Design review of a minibinder against an A9CJY8-like domain

The target is the A9CJY8-like N-terminal domain-containing protein from a Marinimicrobia bacterium.

Target sequence: MNGLKLKILNDEYAMHQLPPDGKIPKDVFKADFYSITKTDEELSIIAEARIPIKSNKVETDYSCMKLIGEFEVLTTGIWASITTILGPMQEFQSRQLQHTNRLFFS

Starting binder sequence: SLSEEEARERRKILLREKMEEIQREFEQMSFGSLEEGAEELLRRLRAAGLHVHVVRDPARAISFFIPREPKPGESN

Computed backbone of the complex, before any changes:
Amino acid sequence: MNGLKLKILNDEYAMHQLPPDGKIPKDVFKADFYSITKTDEELSIIAEARIPIKSNKVETDYSCMKLIGEFEVLTTGIWASITTILGPMQEFQSRQLQHTNRLFFS
Amino acid sequence: SLSEEEARERRKILLREKMEEIQREFEQMSFGSLEEGAEELLRRLRAAGLHVHVVRDPARAISFFIPREPKPGESN
């Protein structure tokens, strides 16, 4: 693989649906991975299945493949958007995420 | 039921096998960008009959979440 790395992650993941005006449960931020999508129709959270999240609907049994570009990360680590991973020491890249809508589906 | 549990376990195994096969094929390819690689991976996952939820990490990673059970009437 030239310049890209494709991993199959070992964890299982769950996708949670909450009311669109719901609060994000605090335990979500304790996950090693989470993704939060907010629209006027829903609040959706993806996290490791081991994270307890009270939600209106949960879809379990997700696997994850992660495609990683081997490029320098300029001191910022993993970036977050409404739909991406939040973590310690990471910056939000909300301005640039408007350009990635070609790759996202929901 | 036990029959549903057995079916879920079979689908888990089948999905793992599909992912490993796609991974092996992907390792033989070269791409000019993360976006080109992501487009090809998505194409291959969908060609294998898999529903995919894609999450982009601006720190040069893209996560492909794949449910082991098909979702009625839904497309990713």

All structures and outcomes here are computed predictions, judged at the binding interface, and none has been measured.

The first variant carries S33M, at a binder loop serine that only grazes target L4. The mutation is expected to make little difference. The binder shifts, but methionine makes no more of that contact than serine does, and the starting design stays.

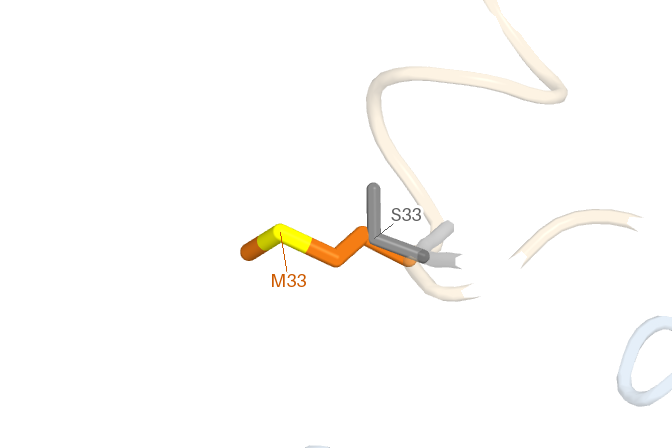
S33M is shown with the old side chain gray and the new one orange; target residues, blue in close-ups, are too distant to appear. In every panel, a dashed line is a polar contact in that particular model; some don't hold up in repeat predictions, and the text doesn't count them.

E39V replaces a glutamate in the binder's second helix that has no steady target contact. Predicted binding stays about level. Valine packs against target I85, while the pose shifts and binder R68 stops packing against target E12, so gain and loss may cancel.

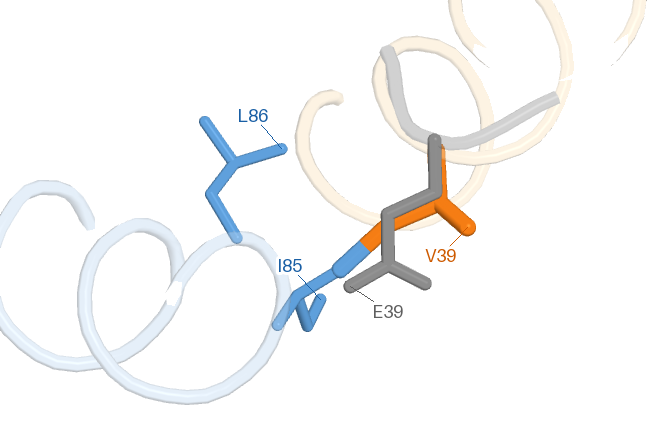
E39V is shown with target I85 and L86, the old binder overlaid on the new pose.

In the binder's second strand, S63R replaces a serine that lightly brushes target F33, C64, M65 and K66. This is expected to help, and the variant becomes the best design so far. Arginine packs against target F33, C64 and K66, and binder F64 gains contact with target L67. The added packing probably outweighs both the nearby positive charge of target K66 and a lost hydrogen bond from binder K71 to target Y62.

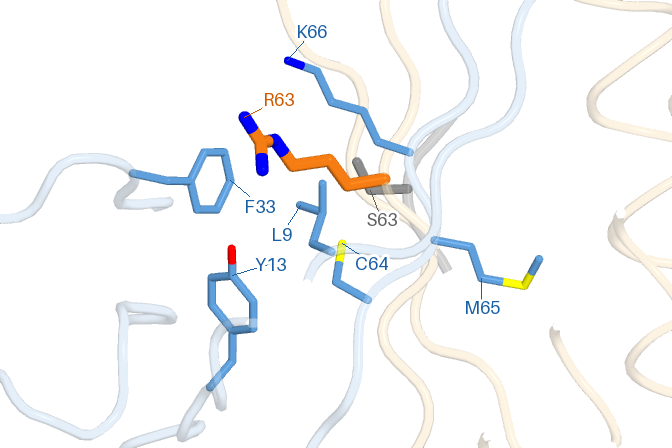
S63R is shown among target residues including F33, C64, M65 and K66.

With S63R carried forward, H51E changes a first-strand histidine that has no lasting contact with the target. The expected effect is neutral. Glutamate finds no partner either, which may explain the indifference.

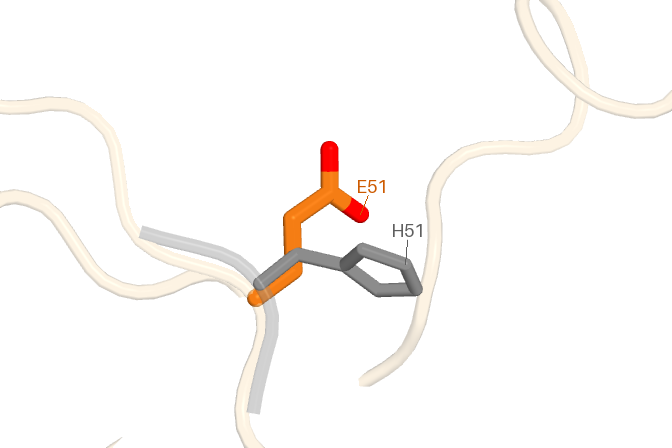
H51E is shown with no target residue near enough to draw.

The next variant pairs Q23K with F31Y. Binder Q23, in the first helix, hydrogen-bonds to the backbone of target L6 and packs against L6 and I8, while binder loop residue F31 rests on target L4. Together the mutations are expected neither to help nor to hurt. Lysine keeps the packing but loses the hydrogen bond, and tyrosine adds contact with target N2, possibly an even trade.

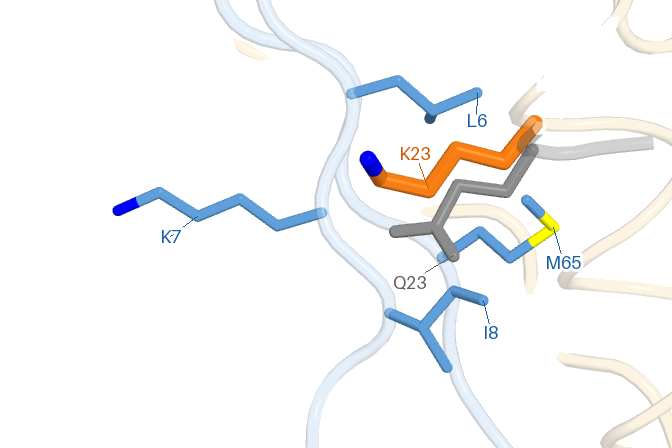
Q23K is shown with target L6, K7, I8 and M65.

F31L and R68N alter two binder loop residues. F31 lies against target L4, while R68 forms a salt bridge with target E12 and meets target D61 through packing and a backbone hydrogen bond. Little change is expected. Leucine still reaches L4, and asparagine's new hydrogen bonds to target D61 and S63 may make up for the lost salt bridge.

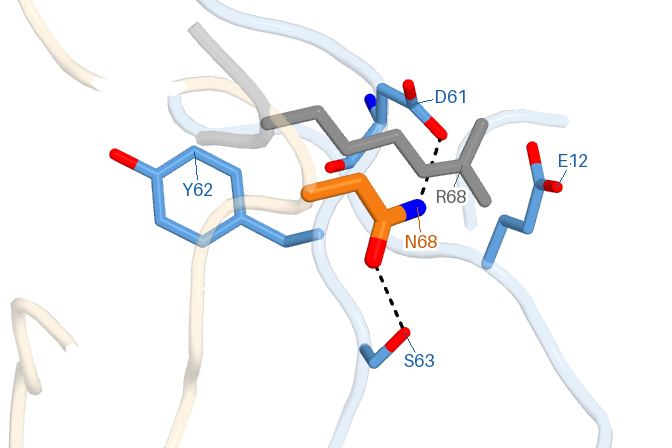
R68N is shown with target E12, D61, Y62 and S63.

D57E lengthens a first-strand aspartate that hardly reaches target F33 and K66. Predicted binding is about the same. Glutamate does form a salt bridge with K66, but such pairs often gain little because both charges already interact well with water.

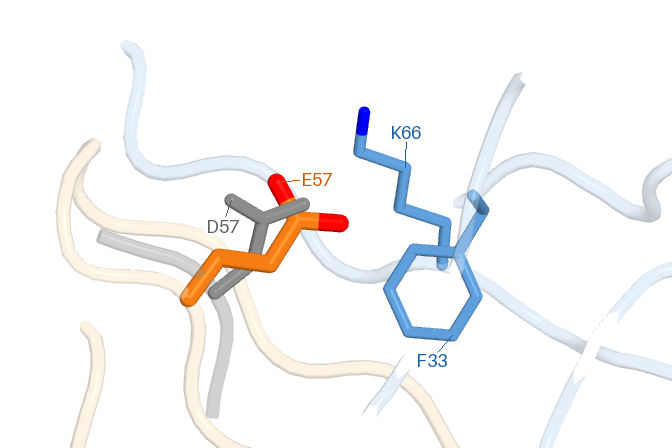
D57E is shown beside target F33 and K66.

F65H replaces a second-strand phenylalanine nestled against target Y13, F33, I46 and C64. The mutation is expected to hurt. Histidine retains Y13 and C64 but loses F33 and I46, suggesting that its smaller, more polar ring covers this hydrophobic patch poorly.

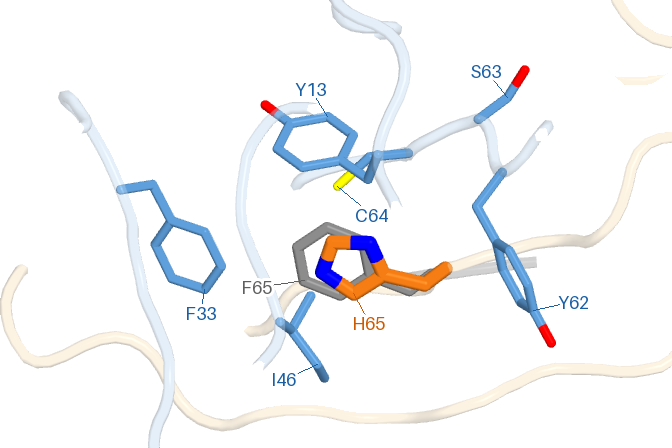
F65H is shown among target residues including Y13, F33, I46 and C64.

One position earlier, F64D replaces a phenylalanine that pairs its backbone with target M65 and packs against target L67. This is expected to hurt badly. Aspartate holds no steady target contact, and the binder adopts a different pose. Putting a charge into this nonpolar setting probably disrupts the strand pairing as well as the packing.

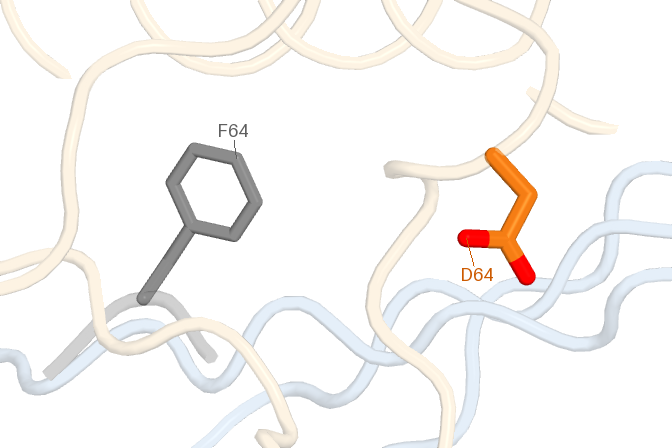
F64D is shown with the old binder overlaid on the new pose and no target residue within drawing distance.

R60D and A61V come together. Binder loop residue R60 makes a backbone hydrogen bond with target G69, plus packing and a salt bridge with target E72. Binder A61, in the second strand, touches target K66 and I68. The pair is expected to help and joins S63R in the best design so far. Aspartate keeps only the backbone bond, valine keeps alanine's partners, and binder F26 gains contact with target L4. Valine's greater bulk and preference for strands could explain the gain, but neither mutation is tested alone.

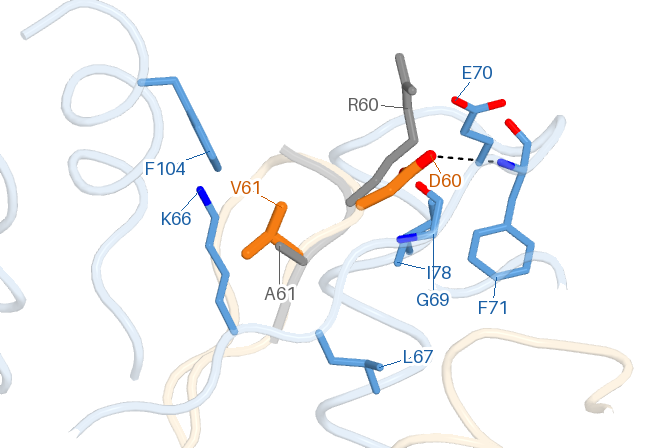
R60D and A61V are shown near target K66, L67, G69 and F71, the old binder overlaid on the new pose.

E20I changes a first-helix glutamate lying against target I8. No real gain or loss is expected. Isoleucine also packs on I8, but binder R16 loses its contact there, so the more hydrophobic side chain may add little coverage overall.

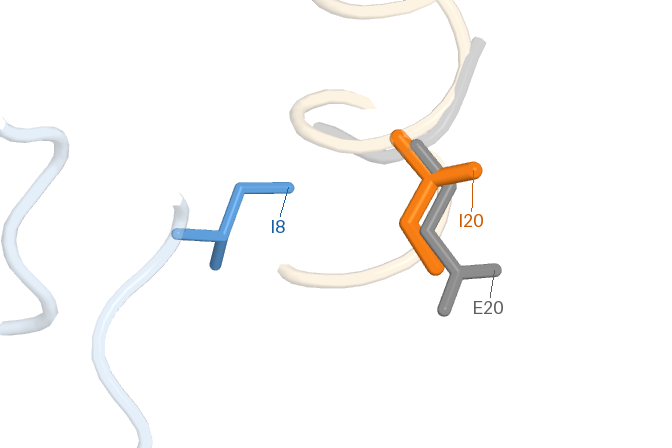
E20I is shown next to target I8.

R68E reverses the charge of a binder loop residue that now forms salt bridges with target E12 and D61. The reversal is expected to be roughly neutral. Glutamate sits near both acids, yet keeps the backbone bond to D61 and adds a hydrogen bond to target S63. As with R68N, the result suggests that salt bridges from this position contribute little.

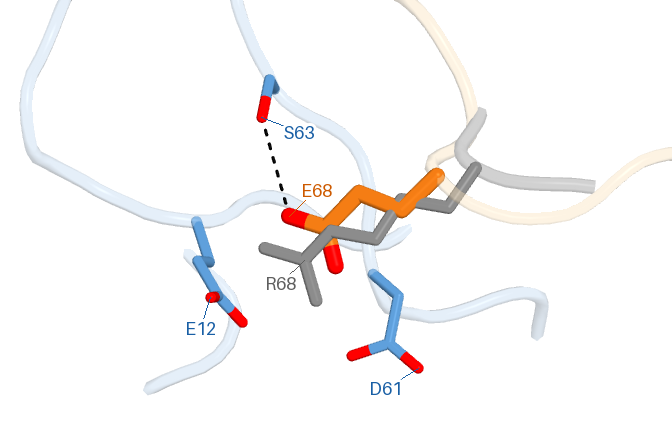
R68E is shown with target E12, D61 and S63.

N76Y alters the binder's last residue, which has no consistent target partner. The prediction is essentially unchanged. The pose shifts, but tyrosine also finds no steady contact.

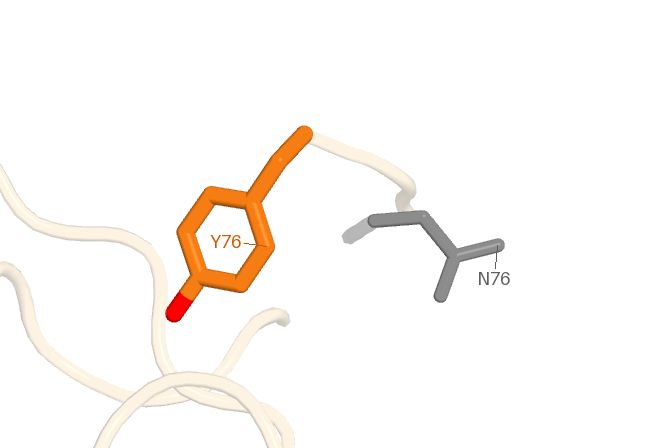
N76Y is shown with the old binder overlaid on the new pose and no target residue close enough to appear.

At the end of the binder's second strand, P67K replaces a proline packed against target Y62. The mutation is expected to help and is carried into the best design so far. Lysine keeps that packing and adds a hydrogen bond to the backbone of target T60. Binder R68 gives up contacts with target E12 and D61, while binder K12 gains packing on both and binder R8 on D61. The new bond, and the freedom to rearrange without proline, may account for the benefit.

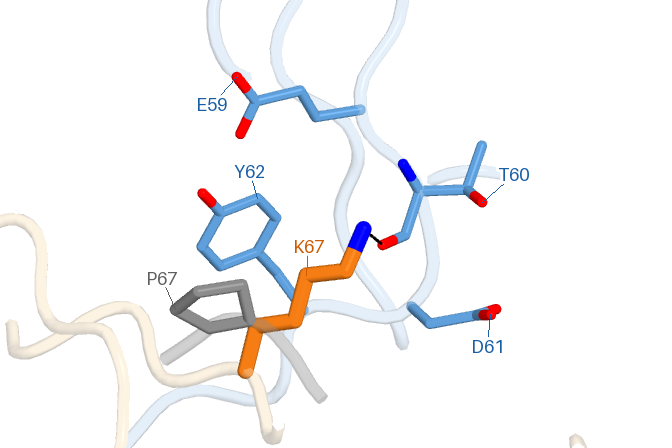
P67K is shown with target E59, T60, D61 and Y62, the old binder overlaid on the new pose.

A38G trims a second-helix alanine that just skims target L67. It is expected to matter little. Glycine's contact is similarly faint, so the methyl group probably adds little to the interface.

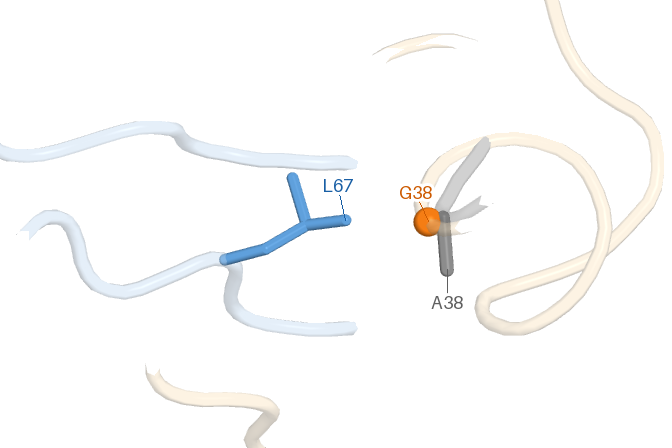
A38G is shown beside target L67.

F65M returns to the binder phenylalanine that now contacts target Y13, F33, I46, Y62 and C64. The swap is expected to hurt. Methionine loses F33 and I46, just as histidine does. Hydrophobic character alone therefore seems insufficient, and the breadth of the phenyl ring probably matters.

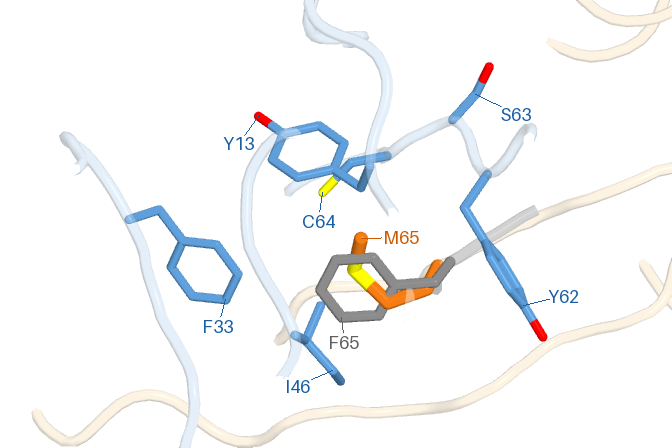
F65M is shown among target residues including Y13, F33, I46, Y62 and C64.

A59K and R63Q change a binder loop alanine with no steady target contact and the strand arginine lying against target F33, C64 and K66. The combination is expected to hurt severely. Lysine reaches target L97, while glutamine keeps F33 and C64 but loses K66. That loss fits the earlier benefit of S63R, but the contacts do not explain so large a drop, and neither mutation can be blamed alone.

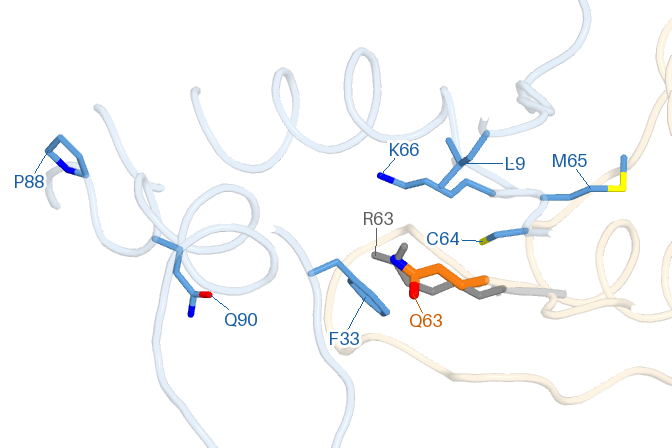
R63Q is shown among target residues including F33, C64, M65 and K66.

The best design overall carries R60D, A61V, S63R and P67K. It is predicted to bind far better than the starting design, and its interface is modelled with confidence.

Final binder sequence: SLSEEEARERRKILLREKMEEIQREFEQMSFGSLEEGAEELLRRLRAAGLHVHVVRDPADVIRFFIKREPKPGESN

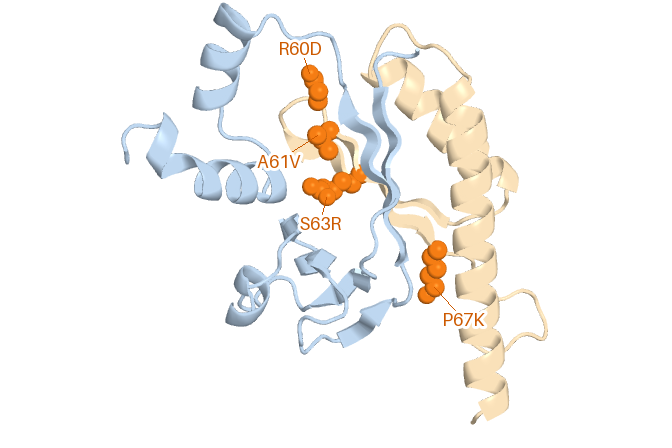
The final complex is shown with the target pale blue, the binder pale orange and side chains that differ from the start as orange spheres.

The predictions favor a binder strand that pairs with the target's backbone, through hydrogen bonds from binder I62, F64 and I66 to target L67, M65 and S63, extended by binder position 60 to target G69. Along this strand, they favor phenylalanine at 64 against target L67, phenylalanine at 65 reaching target F33 and I46, a long arginine at 63, and lysine at 67 bonding to the backbone of target T60. Aspartate at 60 and valine at 61 are supported only as a pair. Beside the strand, binder M19, F26, F31, L34 and L41 cover a nonpolar surface formed by target L4, L6, I8, M65 and L67. Hydrophobic side chains look appropriate there, though only position 31 is varied.

The predictions argue against aspartate at binder position 64, histidine or methionine at 65, and A59K combined with R63Q. They are largely indifferent to adding a salt bridge at 57, removing those at 68, or altering the peripheral positions 33 and 76. What they reward most consistently is an intact strand pairing with side chains that fill the target surface on either side of it.